# Side-chain swaps in a nanobody against a nucleotidyltransferase domain-containing protein

Target, a nucleotidyltransferase domain-containing protein from Cytophagales (possibly one domain of it): MTSLQQITSEFKQSMLRLYGDQLAQVILYGSYARGDYNAESDVDLAVVLHIERVERWREVERIAPVVVDLSVKYNCLISPIVLEASRLNGSQNLFIRHVRQEGIAL

Starting nanobody, numbered sequentially rather than by an antibody scheme: QVQLQESGGGLVQAGGSLRLSCAASGSIPSINATTWYRQAPGKQREWVATMLKKDYVLYASSVEGRFTLSRDNAKNTVYLQMNSLKPEDTAVYYCNLQTKKAEYWGQGTQVTVSS

Structure prediction before any mutation:
């Protein structure tokens, strides 16, 4: 199992423990999803929730221990975002469209 | 060995500011994370903020927008700038440093915010 596979698997398992049925999906995006990463690339992850209104700073605080632990364990920077499933599917925001287009559901 | 020294604590009135320092000395390997915790009397230790690689910072919701972590690599020092202080910020603040091999703790610095 590669380090990326280990990181994404452990991250997803932790999100399942934290969110249960509220977790819609975890998406890998950015350079690792495109395949153009290097040794200094962040691991860009989107946590998609069935919550109608996500307060991003609150949810990022909730996942912070996982982000810190895995970033230290694998000596990399894990860079999370958190968003609503409805926003992932319906938003015209260019960044969200990018996540939709290039992202890999984990 | 790595030695951590917190400083900058003290007594301040509500609405005021303090800057805490966490200085690392000794044989310092590559630092993966620097974390501030705080503990008020009779309460469990509370996570405040963590700085990861590339100066990426995560904040507890209770301090978001009021506290700022920064780094001075030349001094091997991480600063916690605390603004708009409230009485509930009163605690002993501890610095924690994680490397690939080990975790280090400071002795703590007292912050007291009076009303």
């Amino acid at each position: 199992m590669t380090s990326l596979q280990q990181i994404t698997s452990e991250f997803k398992q932790s999100m399942l423990r934290l969110y249960g049925d509220q977790l819609a999906q975890v998406i890998l995006y950015g350079s690792y999803a495109r395949g153009d990463y290097n040794a200094e690339s962040d691991v860009d992850l989107a946590v998609v929730l069935h919550i109608e209104r996500v307060e991003r700073w609150r949810e990022v605080e909730r996942i912070a221990p996982v982000v810190v632990d895995l970033s230290v364990k694998y000596n990399c920077l894990i860079s999370p975002i958190v968003l609503e499933a409805s926003r992932l599917n319906g938003s015209q925001n260019l960044f969200i469209r990018h996540v939709r287009q290039e992202g890999i559901a984990l | 060995q790595v030695q951590l020294q917190e400083s900058g604590g003290g007594l301040v009135q509500a609405g005021g500011s303090l800057r805490l320092s966490c200085a690392a000395s000794g044989s310092i390997p590559s630092i993966n994370a620097t974390t501030w915790y705080r503990q008020a009397p009779g309460k469990q230790r509370e996570w405040v903020a963590t700085m990861l690689k590339k100066d990426y910072v995560l904040y507890a919701s209770s301090v978001e927008g009021r506290f700022t972590l920064s780094r001075d690599n030349a001094k091997n020092t991480v600063y916690l700038q605390m603004n708009s202080l409230k009485p509930e910020d009163t605690a002993v603040y501890y610095c924690n440093l994680q490397t690939k091999k080990a975790e280090y703790w400071g002795q703590g610095t007292q912050v007291t915010v009076s009303s």

All structures and changes in binding described here are computed predictions, not measurements.

## 1. T50L and T99S

The first variant combines T50L in CDR2 with T99S in CDR3, and the modelled interface deteriorates sharply. In the starting nanobody, T50 rests against target V68, while T99 only grazes target V72. The variant has no reliable predicted pose. Leucine may be too large for the space beside V68, but the swaps cannot be judged separately. The starting design remains the parent sequence.

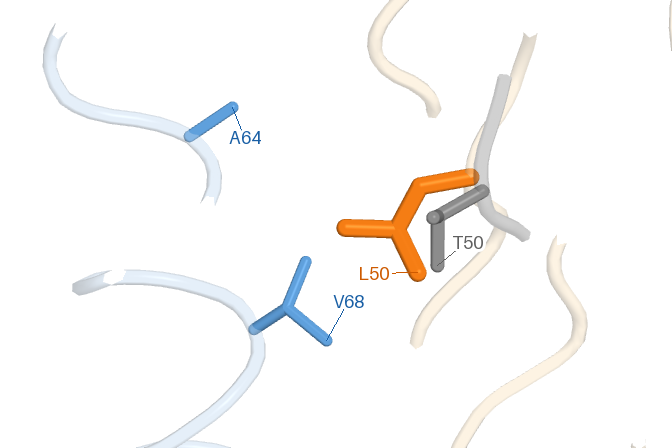
T50L overlaid on the parent pose near target A64 and V68, with the old side chain gray, the new one orange and target residues blue. Only one of the repeated predictions is pictured each time, with dashes for its possible hydrogen bonds; the description keeps to bonds found in a majority of the models.

## 2. K53P and Q98R

With K53P in CDR2 and Q98R in CDR3, the modelled interface deteriorates. K53 lies against target N75 and hydrogen-bonds to it; proline cannot donate that bond and meets target S71 and V72 instead. R98 turns a marginal position into a contact with target V68 and a salt bridge to target D69. Elsewhere, binder I31 reaches N75, but N32 loses its hold on V72 and N75, and L52 leaves S71. These losses appear to outweigh the gains, and neither swap is kept.

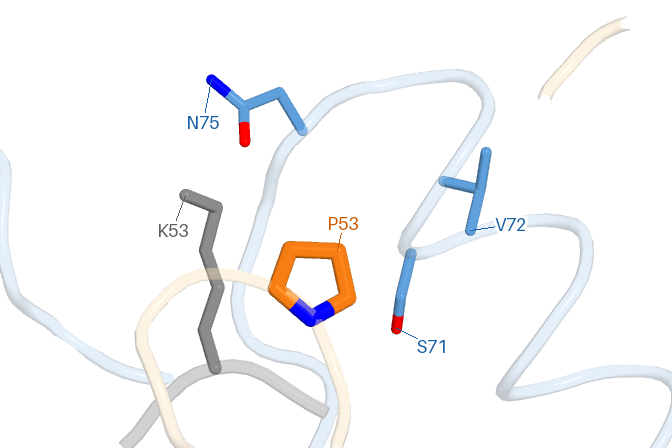
K53P beside target S71, V72 and N75.

## 3. N32V and Y56M

A large deterioration of the modelled interface follows N32V in CDR1 and Y56M in CDR2. In the parent sequence, N32 touches target V72 and hydrogen-bonds to target N75, while Y56 covers target L77 and P80. The variant cannot be placed with confidence. It gives up both an amide and a flat aromatic ring, and either loss could matter.

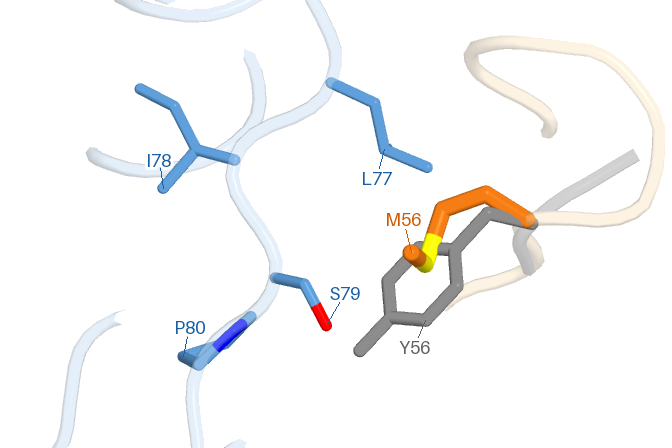
Y56M overlaid on the parent pose near target L77, I78, S79 and P80.

## 4. T50E and Y59W

Two CDR2 swaps, T50E and Y59W, make the modelled interface deteriorate severely. T50 normally meets target V68, and Y59 just brushes target E61. No dependable pose emerges for the variant. Pressing a carboxylate against valine would cost it water without supplying a polar partner, although the larger ring at position 59 may also contribute.

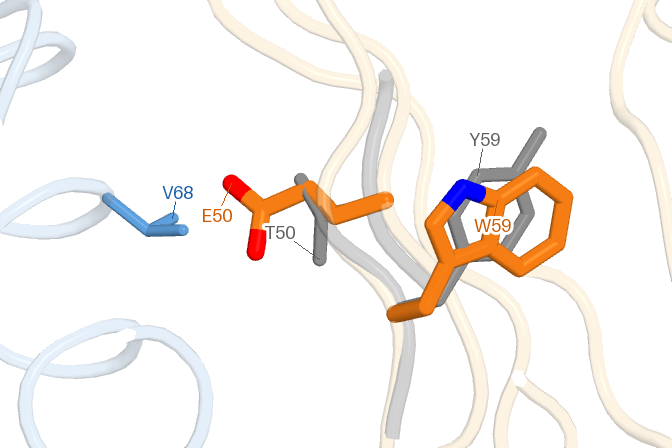
T50E and Y59W overlaid on the parent pose, with target V68.

## 5. K53Y and Q98A

When K53Y is paired with Q98A, the modelled interface deteriorates greatly. Y53 replaces the lysine's bond to target N75 with hydrogen bonds to the backbone of target N75, C76 and L77, and lies against N75 and C76. A98, like the glutamine, hardly reaches the target. Binder I31 gains N75, but N32 loses V72 and N75, and K54 loses L77. Extra hydrogen bonds at one position evidently need not help when its neighbours lose their contacts.

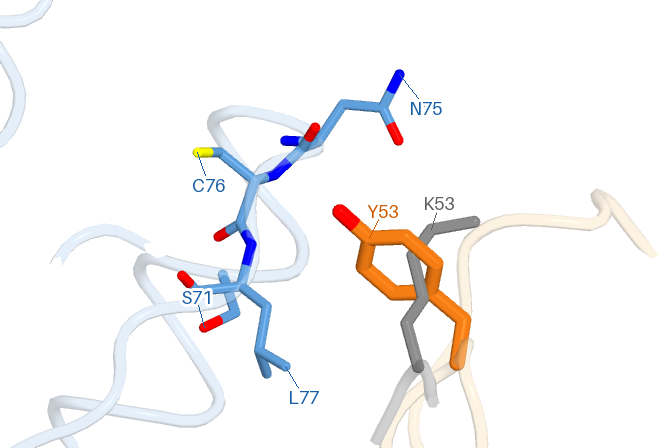
K53Y among target S71, N75, C76 and L77.

## 6. Y56K

On its own, Y56K causes a steep deterioration of the modelled interface. The tyrosine ring that covers target L77 and P80 gives way to a flexible, charged chain, and the predicted pose becomes uncertain. This single swap suggests that the nonpolar patch needs a broad face, which lysine cannot offer.

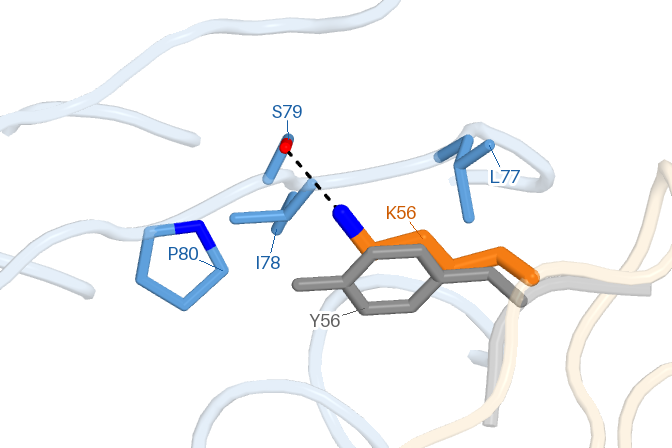
Y56K near target L77, I78, S79 and P80.

## 7. K100Q

The CDR3 swap K100Q improves the modelled interface. K100 has no lasting contact, whereas Q100 touches target V72 and hydrogen-bonds to the backbone of target V72 and K73. A neutral amide plausibly suits the exposed carbonyls at this helix end without bringing a positive charge near K73. Binder N32 loses its contacts with V72 and N75, but I31 reaches N75, and K53 gains C76 and L77. This variant becomes the parent sequence.

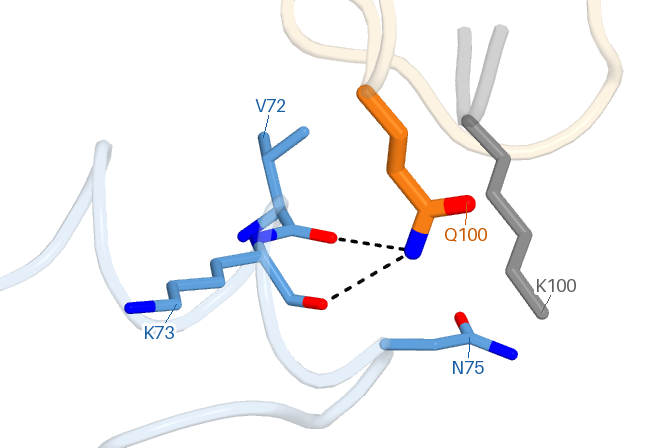
K100Q beside target V72, K73 and N75.

## 8. T50Y and L52S

The modelled interface deteriorates badly with the CDR2 swaps T50Y and L52S. Both original residues meet target V68, and L52 also spans target S71 and L77. The variant finds no convincing pose. Tyrosine may crowd the helix while serine leaves a greasy surface uncovered, but their effects are not separated here.

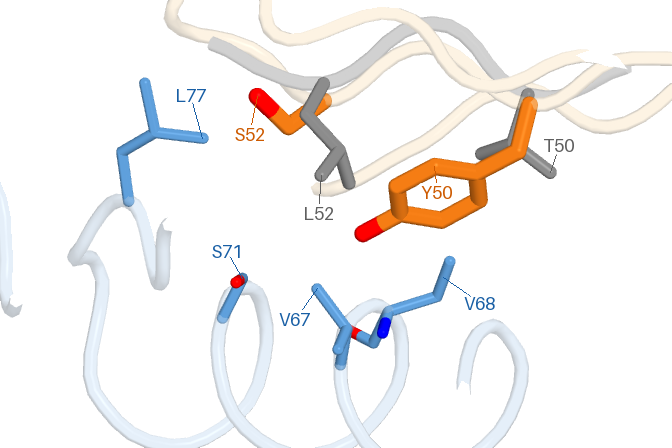
T50Y and L52S overlaid on the parent pose near target V67, V68, S71 and L77.

## 9. P29A and N32L

With P29A and N32L, both in CDR1, the modelled interface improves. Position 29 makes no persistent contact as either residue. N32 by now only skims target V72, whereas L32 settles against both V72 and target N75. Binder Q98 gains V72 while losing a hydrogen bond to target D69; I31 leaves N75, and K53 leaves L77. Leucine's nonpolar bulk is the likelier cause, though removing proline could also alter the loop. Both swaps join K100Q in the parent sequence.

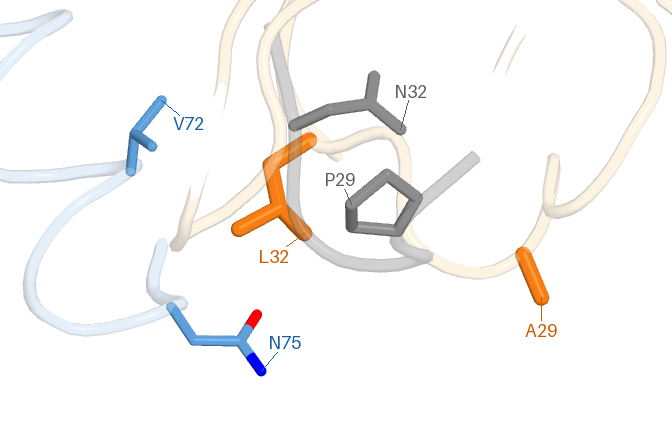
P29A and N32L, with target V72 and N75.

## 10. K53Y

K53Y, now tested alone, makes the modelled interface deteriorate sharply. In the parent sequence, K53 hydrogen-bonds to both the side chain and the backbone of target N75 and lies against target C76. With tyrosine, no trustworthy pose remains. A slender, flexible lysine probably fits this loop more easily than a rigid ring.

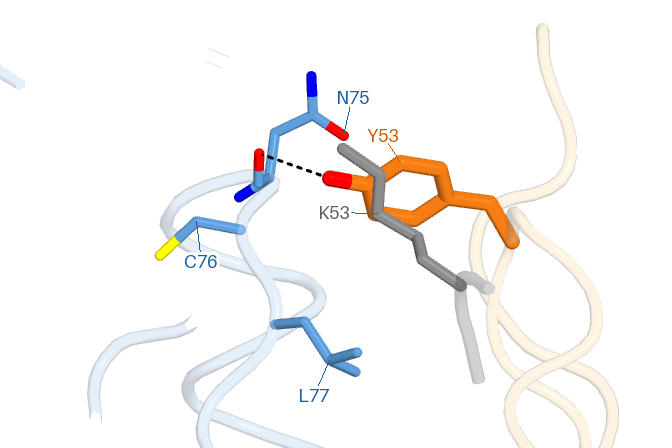
K53Y near target N75, C76 and L77.

## 11. K53Y and Q100F

Combining K53Y with Q100F brings a large deterioration of the modelled interface. Besides disturbing the bonds from K53 to target N75, the variant removes the amide that bonds to the backbone of target K73. Its placement is unresolved. Since K53Y is already damaging alone, little can be learned about phenylalanine except that it provides no rescue.

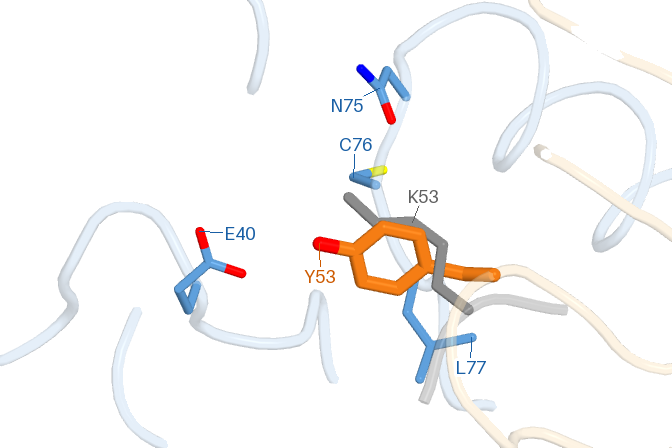
K53Y overlaid on the parent pose near target E40, N75, C76 and L77.

## 12. A33V

The CDR1 swap A33V adds little bulk, yet the modelled interface deteriorates severely. A33 sits at the edge of contact with target V68 and V72, and the valine variant has no credible pose. A light contact need not mean spare room: the branched side chain may crowd the helix or distort its own loop.

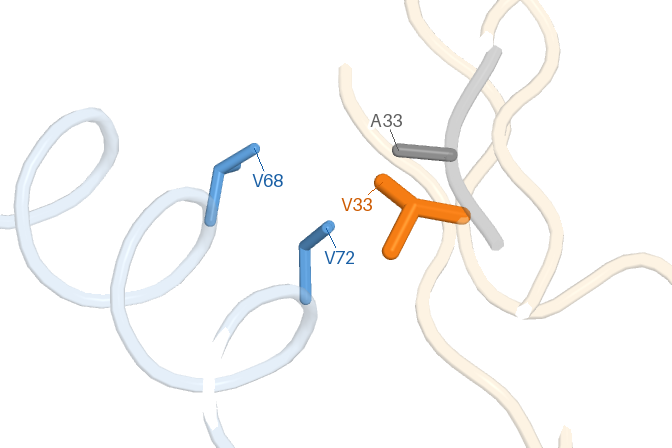
A33V facing target V68 and V72.

## 13. Y56R

Under Y56R, the modelled interface deteriorates greatly. Arginine keeps the tyrosine's contact with target L77 and adds a hydrogen bond to target S79, but no longer covers target P80. Taken with Y56K, this suggests that a long, charged chain is a poor substitute for the ring, even when it finds a polar partner.

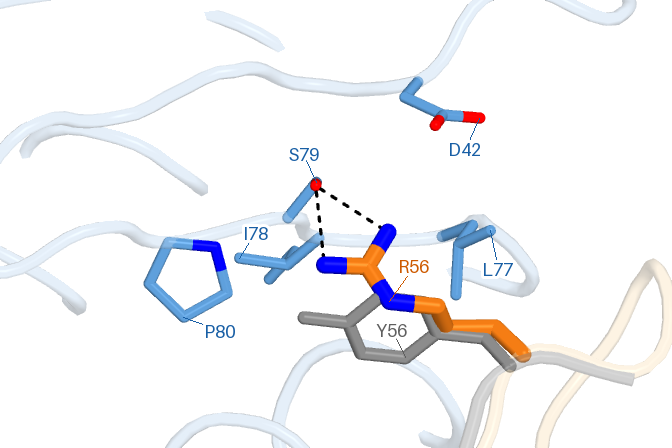
Y56R among target D42, L77, I78, S79 and P80.

## 14. L32S and T50N

L32S and T50N together produce a steep deterioration of the modelled interface. S32 still touches target V72 and trades leucine's packing against target N75 for a hydrogen bond. N50 still meets target V68. Binder K53 and Q100 gain contact with N75, but K53 loses its bond to that residue's backbone. Both swaps put more polar groups against valines, which may explain why retained contacts count for so little.

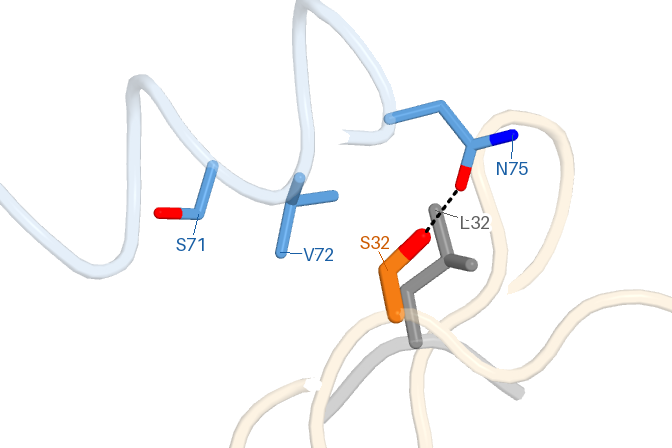
L32S beside target S71, V72 and N75.

## 15. Y56F and L58I

The CDR2 swaps Y56F and L58I are conservative, but the modelled interface deteriorates. F56 covers target L77 and P80 as tyrosine does, and I58 meets target A64 and V67 as leucine does. The unchanged contacts do not explain the result. The missing hydroxyl or the shifted branch point could be responsible.

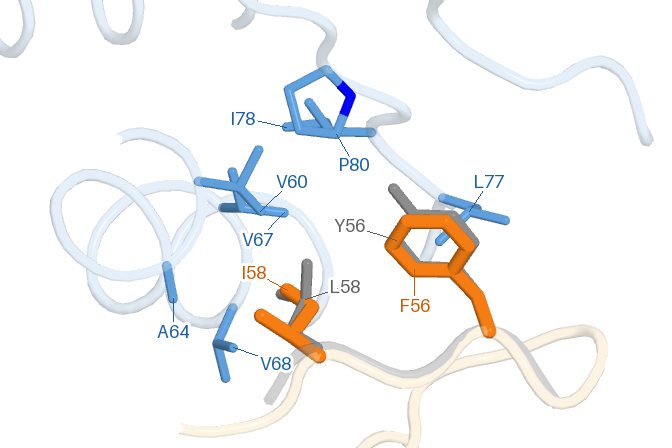
Y56F and L58I near target V60, A64, V67, V68, L77, I78 and P80.

## 16. L32N and Q100K

L32N and Q100K restore two starting residues, and the modelled interface deteriorates sharply. N32 touches target V72 and hydrogen-bonds to target N75, but K100 lacks the glutamine's bond to the K73 backbone and finds no stable partner. Binder K53 also loses C76 and its bond to the N75 backbone. Only P29A now distinguishes this variant from the start, so that swap alone cannot sustain the predicted gains.

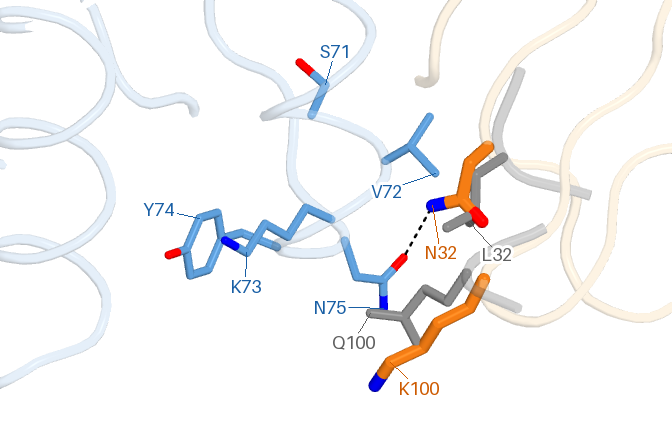
L32N and Q100K beside target S71, V72, K73, Y74 and N75.

## 17. T99I

After T99I in CDR3, the modelled interface deteriorates. T99 only grazes target V72, and isoleucine makes no consistent contact at all. The losses appear elsewhere: binder L32 leaves target N75, and Q100 loses its bond to the backbone of target K73. Threonine may therefore serve mainly to position its neighbours.

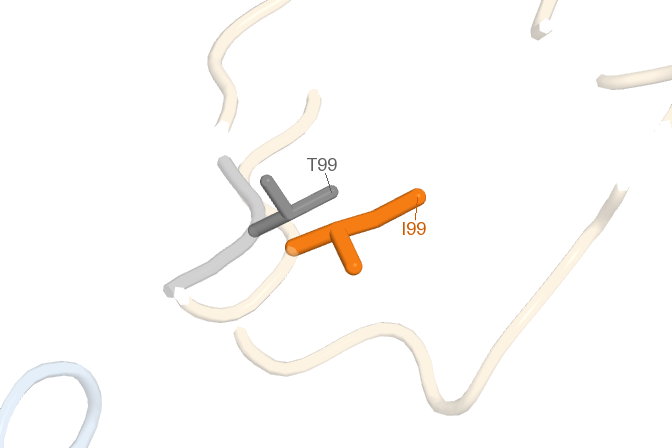
T99I, with no target residue close enough to be drawn.

## 18. L52F

A large deterioration of the modelled interface results from L52F. Leucine fits among target V68, S71 and L77, but with phenylalanine the pose cannot be established. Both side chains are hydrophobic, so the difficulty is probably the ring's size and shape in these surroundings.

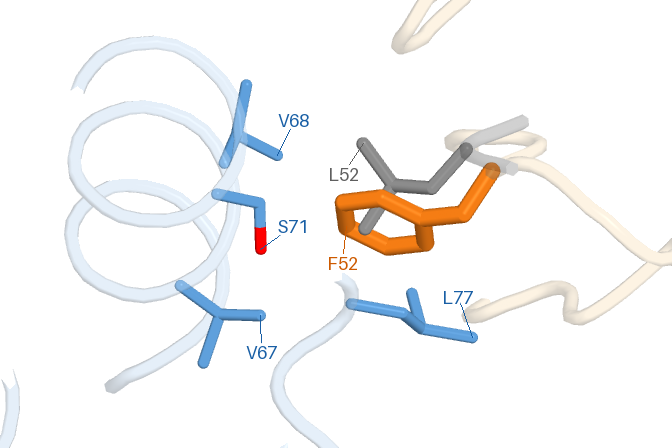
L52F among target V67, V68, S71 and L77.

## 19. L32A and L52F

With L32A alongside L52F, the modelled interface deteriorates, though less than with L52F alone. F52 keeps leucine's contacts with target V68, S71 and L77 and adds V67, while A32 retains V72 but loses N75. Binder L58 gains target V60, and K53 lies against N75 but loses its bond to that backbone. Shrinking position 32 may let the nanobody shift to accommodate the ring. Neither swap is kept.

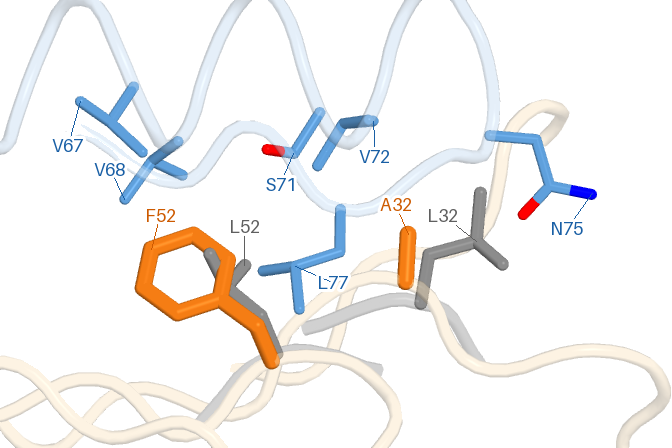
L32A and L52F among target V67, V68, S71, V72, N75 and L77.

## The resulting design

The best design is variant 9, which carries P29A, N32L and K100Q. Its modelled interface is greatly improved over the start and is predicted with confidence.

Final sequence: QVQLQESGGGLVQAGGSLRLSCAASGSIASILATTWYRQAPGKQREWVATMLKKDYVLYASSVEGRFTLSRDNAKNTVYLQMNSLKPEDTAVYYCNLQTQKAEYWGQGTQVTVSS

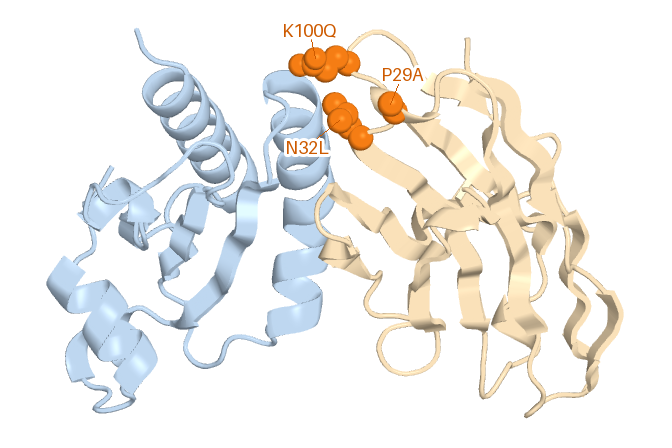
The whole final complex, with the target pale blue, the binder pale orange and side chains that differ from the start as orange spheres.

## What this target wants from a binder

The predictions favor closely fitted, mostly nonpolar side chains along the target surface formed by A64, V67, V68, V72, L77 and P80. On the binder, this means leucine at 52, tyrosine at 56 and a small alanine at 33. Leucine at 32 and 58 and threonine at 50 also appear suitable, although these positions are varied only in pairs.

Around that surface, the predictions favor flexible polar residues that reach the target backbone: binder K53 for target N75, and binder Q100 for target K73, apparently supported by T99. Binder K54 bonds to the backbone of target E40 and forms a salt bridge with D42. In the framework, binder W47 meets target E61 and A64, binder S61 hydrogen-bonds to target E61, and binder S61 and E64 lie against target W57. These lysine and framework contacts are present in the final model, but positions 47, 54, 61 and 64 are untested.

The predictions argue against extra bulk at binder positions 33 and 52, tyrosine at 53, positively charged chains at 56 and 100, and isoleucine at 99. A new hydrogen bond or salt bridge is not enough by itself; the favored designs add contacts while keeping the nonpolar surface covered.